# A nanobody against a HEPN domain-containing protein

The starting design is a nanobody modelled against a mostly helical surface of a HEPN domain-containing protein.

Target: MKLEPREIIDTCSQHYFNWKQEALASKDPEKAKKYMEKAFFWLELQNNLLMLWTIEKTMGHDPLVKEKIELAQININKKIIDYASNILEDISKEQVNGIE

Starting design: QVQLVESGGGVVQPGRSLRLSCAASGFTFYDALMGWYRQAPGKQRELVASILSRFGITNYADSVKGRFTISRDNSKNTMYLQMNSLKPEDTAVYYCATARFRGLGRPGKAHWGQGTQVTVSS

The binder's CDR2 lies against target Leu3, Ile8 and Ile81, while CDR1 and the framework cover target Ala84, Ser85, Leu88 and Ser92. CDR3 reaches target Trp19, Glu22 and Tyr35. Numbering runs sequentially along each chain, without an antibody scheme.

Every binding verdict, like every structure, comes from prediction rather than measurement. Each candidate is made from the template, the best design so far, and compared with it. Edits are always to the binder.

## The CDR loops

Q: Does the I57Y, P107I, K109Y candidate show enhanced predicted affinity over the template?

A: No, predicted affinity is diminished. Binder Ile57 rests on target Asn77 and Ile81, Pro107 lies against target Trp19, Glu22 and Tyr35, and Lys109 forms a salt bridge with target Glu100. Tyrosine cannot keep that charge pair, but the candidate has no reliable placement, so the cause stays open.

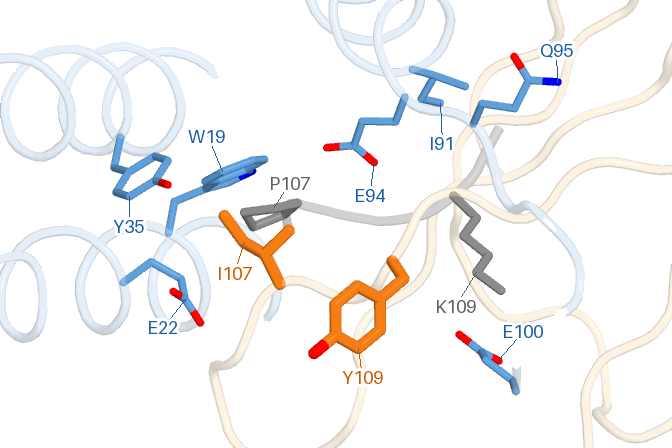
P107I and K109Y near target Trp19, Tyr35 and Glu100, with old side chains gray, new ones orange and target residues blue. In every panel, a dashed line is a polar contact in that particular model; a bond that most other predictions lack is treated as absent in the text.

Q: How does K109H with A110D rate as a modification?

A: Harmful to predicted binding, most likely. Histidine is a poor salt-bridge partner for target Glu100, and aspartate brings charge where binder Ala110 meets hydrophobic target Ile91. Either could matter, though the new contacts are uncertain.

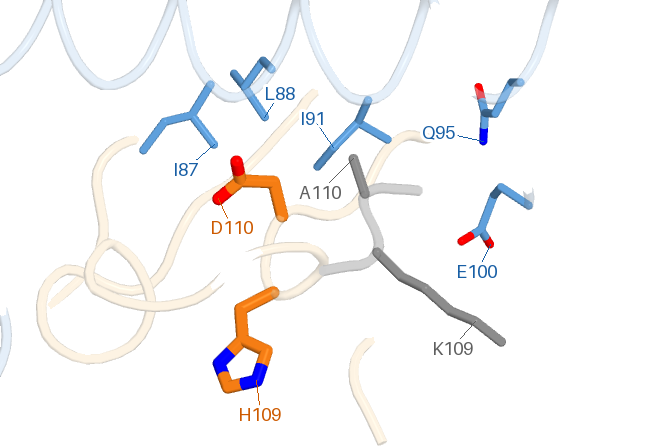
A110D and K109H near target Ile91, Gln95 and Glu100.

Q: If the budget covers only improved binders, does R54F qualify?

A: It doesn't; predicted binding goes down. Binder Arg54 touches target Leu3 and pairs with target Glu7. Phenylalanine yields no dependable pose, suggesting that the salt bridge helps anchor this template.

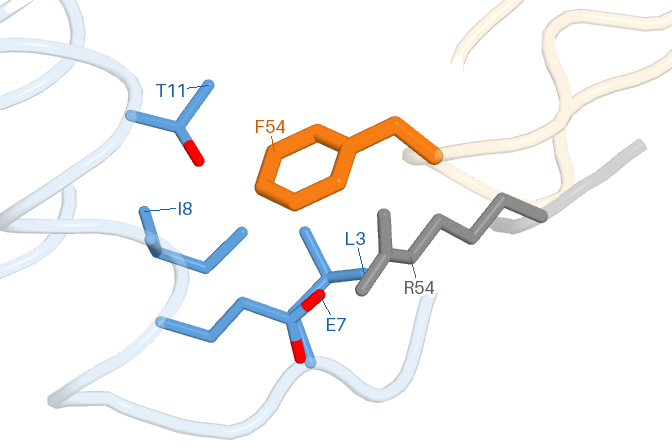
R54F near target Leu3, Glu7, Ile8 and Thr11.

Q: Would swapping the template for the F29L, G103D candidate improve our hit?

A: No, a predicted setback. Neither original residue holds a steady target contact, and the candidate cannot be placed with confidence, so contacts do not explain the loss.

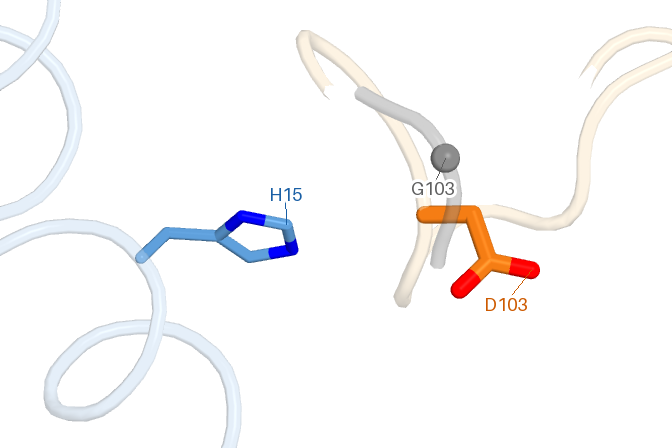
G103D near target His15.

Q: Does F55I with G105E enhance predicted affinity?

A: No, it is predicted to fall. Binder Phe55 covers target Met1, Leu3 and Ile8, while Gly105 grazes target His15, Asn18 and Trp19. Losing the ring or crowding the loop could hurt, but the new pose is unresolved.

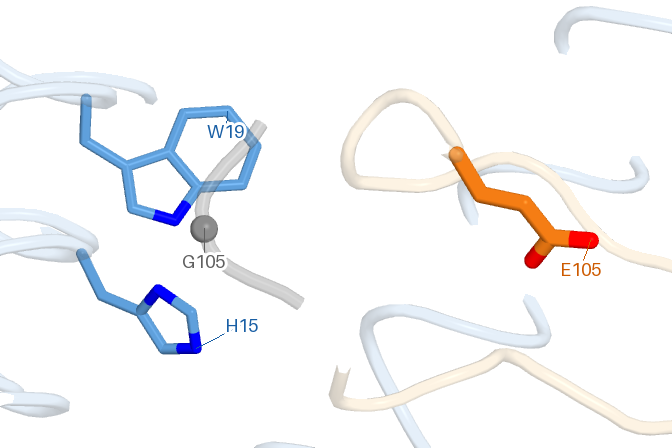
G105E near target His15 and Trp19, with the candidate laid onto the template's pose.

## CDR2 and the hydrophobic helix faces

Q: How does L52M rate as a modification?

A: Neutral for predicted binding, most likely, so the template stays. Binder Leu52 only brushes target Ile80 and Ile81, whereas methionine reaches target Trp42, Ile80 and Ala84. However, the pose shifts, breaking binder Ser50's hydrogen bond to target Ser85 and the salt bridge to target Glu7. Gains and losses may cancel.

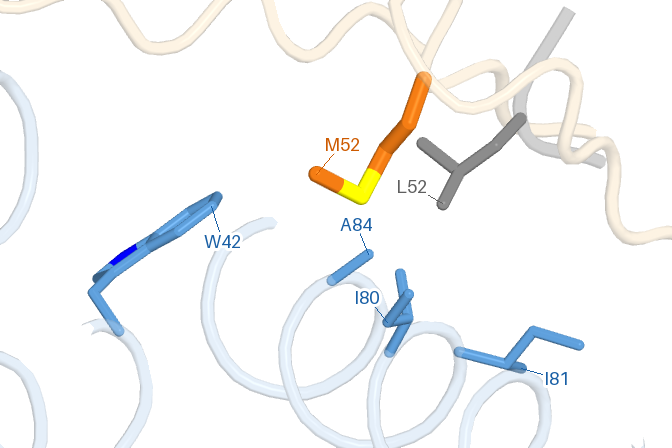
L52M near target Trp42, Ile80, Ile81 and Ala84.

Q: With funds only for improvements, does the R54F, I57L, R102S candidate qualify?

A: It qualifies; predicted binding goes up, and it becomes the template. In a shifted pose, binder Phe54 trades the salt bridge for packing against target Leu3, Ile8 and Thr11. Binder Leu57 adds target Ile80, and Ser102 gives up a faint touch on target His15. Broader hydrophobic contact may explain the gain, but R54F loses alone, so at least one companion edit matters.

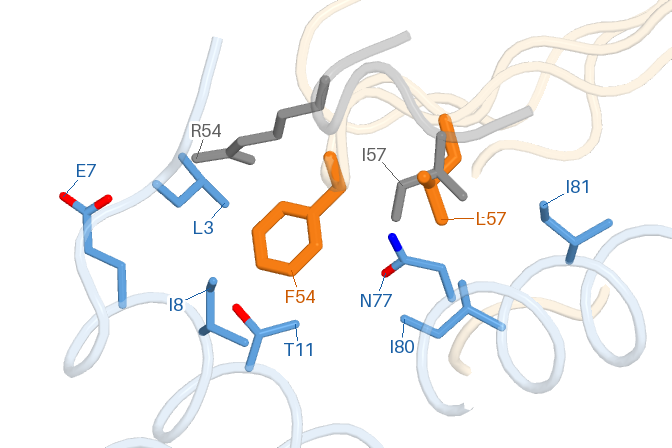
I57L and R54F near target Leu3, Ile8, Thr11, Ile80 and Ile81.

## CDR3 around target Trp19

Q: Would swapping the template for the G108P candidate improve our hit?

A: No, a computed setback. Neither residue steadily contacts the target, but the pose moves and binder Leu104 loses backbone hydrogen bonds to target Trp19 and Trp42. Proline's rigid ring probably acts through loop shape.

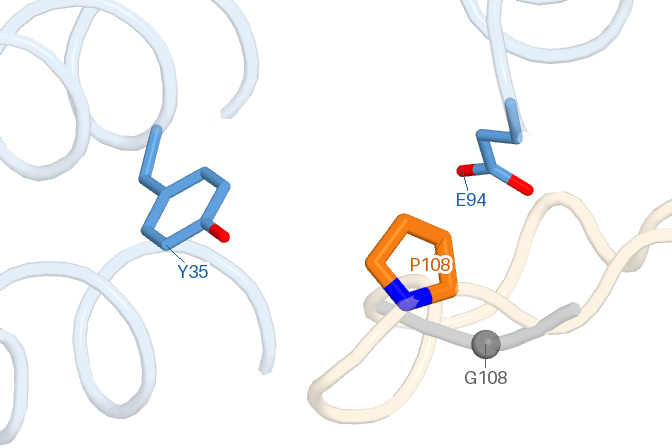
G108P near target Tyr35 and Glu94.

Q: Does the Y30S, A99V, G103D candidate show enhanced modelled affinity?

A: No, modelled affinity is diminished. Binder Val99 gains a firmer hold on target Ile91, but Ser30 loses tyrosine's contacts with target Met1 and Leu3, and Asp103 loses glycine's backbone hydrogen bond to target Tyr83. Binder Leu104 also sheds backbone bonds. The blame cannot be divided from this candidate alone.

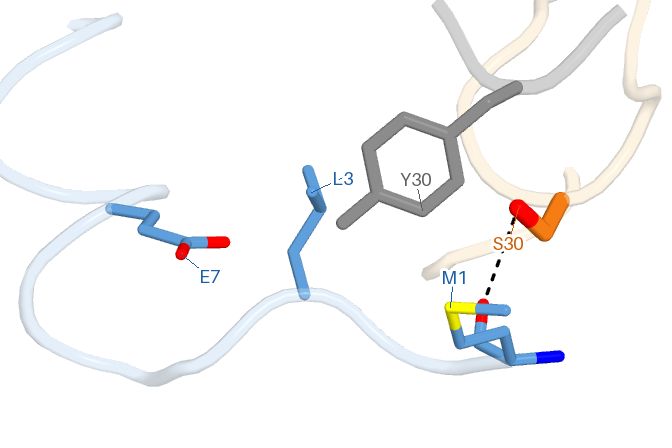
Y30S near target Met1, Leu3 and Glu7.

Q: How do A99L, G105S and P107L rate together?

A: Most likely harmful to computed binding. Binder Leu99 reaches target Ile91, but Leu107 keeps only target Glu22, leaving the aromatic rings that proline touches. Binder Ser105 finds no steady partner, and Leu104 loses backbone bonds to target Trp19, Trp42 and Tyr83, suggesting a poorly seated loop.

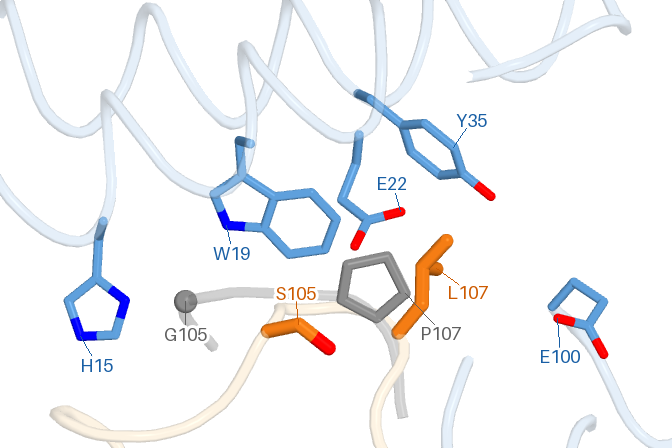
P107L and G105S near target Trp19, Glu22 and Tyr35.

Q: On a budget reserved for improvements, does G103D alone qualify?

A: It doesn't; expected binding drops. Binder Gly103 hydrogen-bonds through its backbone to target Tyr83, and with aspartate no trustworthy pose emerges. The loop may need glycine's small size or backbone freedom here.

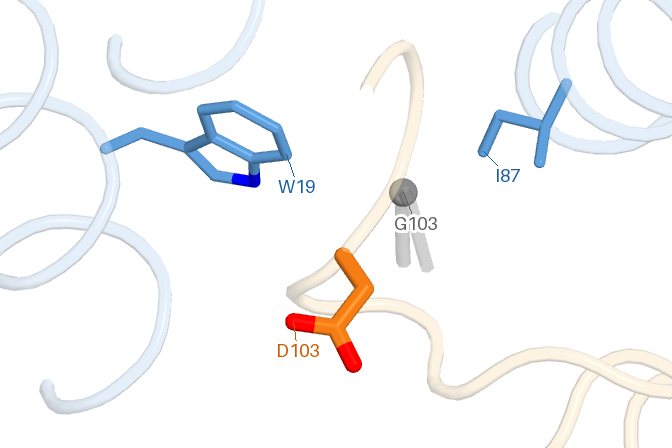
G103D near target Trp19 and Ile87.

## The loops along the helix bearing target Ala84

Q: Would swapping the current template for its L52M variant improve our hit?

A: Yes, a predicted improvement, and the edit is carried forward. Binder Leu52 skims target Ile80 and Ala84, while the longer, flexible methionine settles against both and target Ile81. Binder Tyr30 loses target Leu3, but this time the pose holds and no polar bond is lost, which may let the extra packing count.

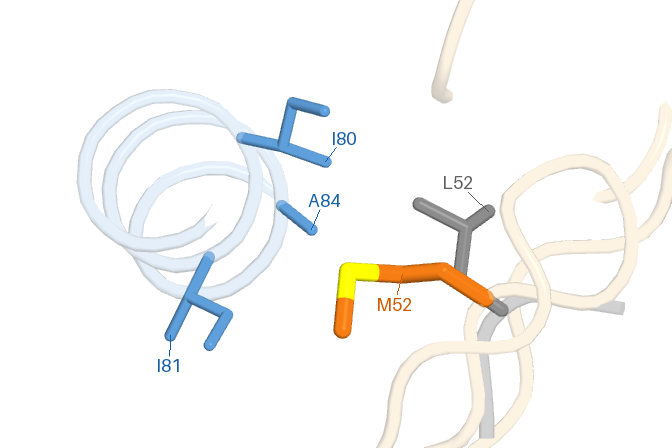
L52M near target Ile80, Ile81 and Ala84.

Q: Does G103L with G105S enhance computed affinity?

A: No, computed affinity declines. Binder Leu103 makes only glancing contacts despite its bulk. Binder Ser105 touches target Asn18 instead of hydrogen-bonding to target Trp19, and the intervening Leu104 loses packing against target Trp42 and Tyr83. Added side chains seem to distort this turn.

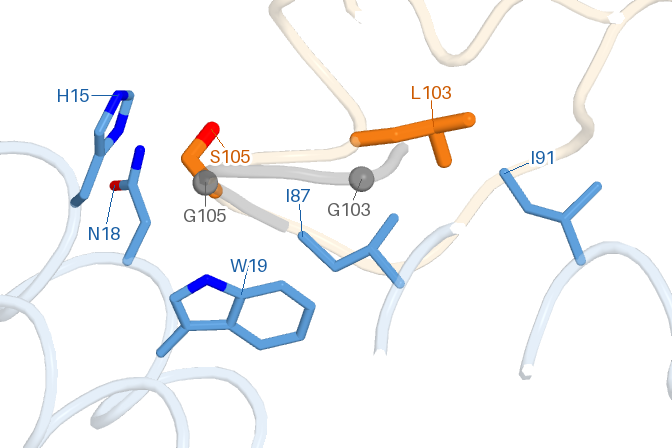
G105S and G103L near target Asn18, Trp19, Ile87 and Ile91.

Q: How does N59M rate as a modification?

A: Probably harmful to predicted binding. Methionine keeps the contact with target Ile81 and adds target Leu88, but gives up asparagine's hydrogen bond to target Ser85. Binder Tyr37 loses packing against target Leu88, and Met52 against target Ile81, so the longer side chain may displace its neighbors.

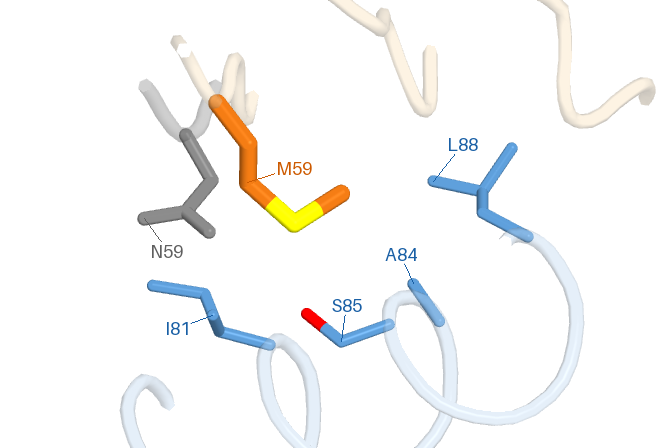
N59M near target Ile81, Ser85 and Leu88.

Q: If only improvements are funded, does the L33V, M34V, N59S candidate qualify?

A: It doesn't; modelled binding goes down. Both valines retain their predecessors' contacts, while binder Ser59 loses the bond to target Ser85 and scarcely reaches target Ile81. That makes N59S a suspect, although the pose also shifts and no edit is isolated.

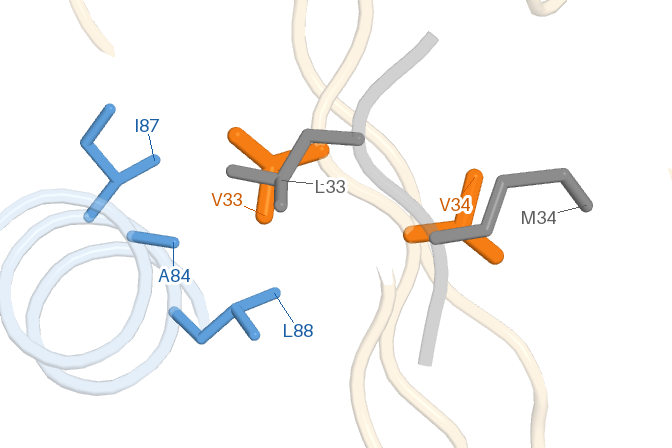
L33V and M34V near target Ala84, Ile87 and Leu88.

Q: Would swapping the template for the F54R, L57I, G103D candidate improve our hit?

A: No, a large predicted setback. As the pose shifts, binder Arg54 abandons phenylalanine's patch and merely grazes target Glu4, without recovering its old salt bridge. Binder Ile57 trades target Ile80 for Ile81, and Asp103 has no steady partner. The two reversions probably compound the harm that G103D does alone.

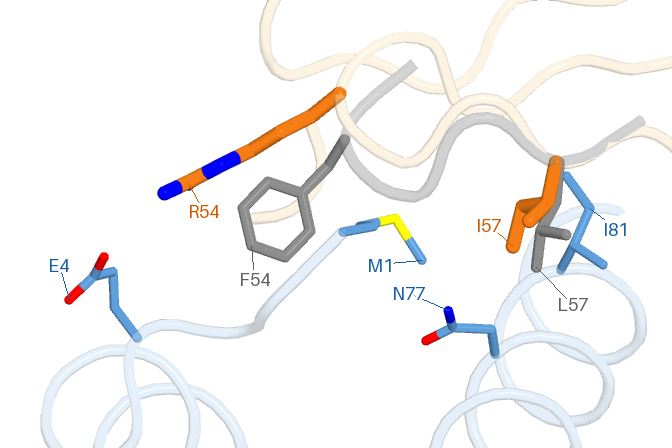
F54R and L57I near target Met1, Glu4, Asn77 and Ile81, with the old binder laid onto the new pose.

## CDR3 beside target Glu22 and Tyr35

Q: Does the P107G, G108P candidate show enhanced predicted affinity over the template?

A: Yes, predicted affinity is enhanced, and both edits are kept. The pose shifts, and binder Gly107 makes backbone hydrogen bonds to target Glu22 and Tyr35, while Pro108 takes over the contact with target Trp19. Binder Leu104 again loses bonds to target Trp19 and Trp42, so these are not indispensable. Since G108P alone loses on an earlier template, the adjacent glycine may supply the flexibility that proline needs here.

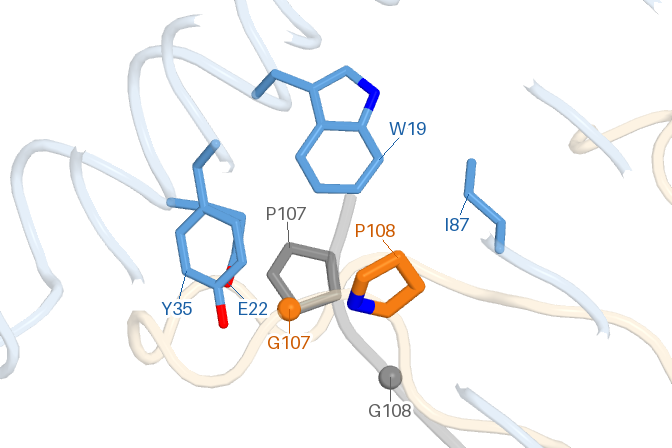
P107G and G108P near target Trp19, Glu22 and Tyr35.

## The whole interface

The best design carries L52M, R54F, I57L, R102S, P107G and G108P. It is predicted to bind far better than the starting design, with a confidently modelled interface.

Final design: QVQLVESGGGVVQPGRSLRLSCAASGFTFYDALMGWYRQAPGKQRELVASIMSFFGLTNYADSVKGRFTISRDNSKNTMYLQMNSLKPEDTAVYYCATARFSGLGRGPKAHWGQGTQVTVSS

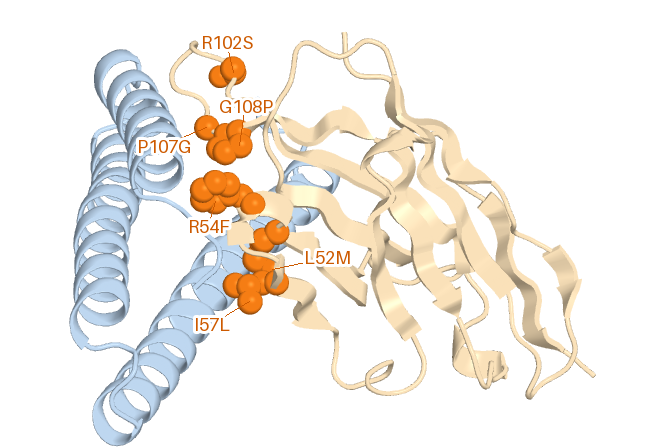
The final complex, with the target pale blue, the binder pale orange and side chains that differ from the start as orange spheres.

The predictions favor hydrophobic cover along the target helix bearing Ile80, Ala84, Leu88 and Ile91, supplied by binder Leu33, Tyr37, Leu47, Met52, Leu57 and Trp112. Binder Phe54 and Phe55 add aromatic packing around target Leu3. In CDR3, they favor the rings of Phe101 and Pro108 against target Trp19, with a glycine-rich stretch between them offering backbone hydrogen bonds to target Glu22 and Tyr35.

They disfavor aspartate at binder position 103 and methionine in place of Asn59. Every candidate replacing binder Gly103, Gly105 or Lys109 loses, though mostly alongside other edits. Context matters throughout: the predictions favor binder Phe54 alongside Leu57 and Ser102, Met52 once those are present, and Pro108 with glycine just before it.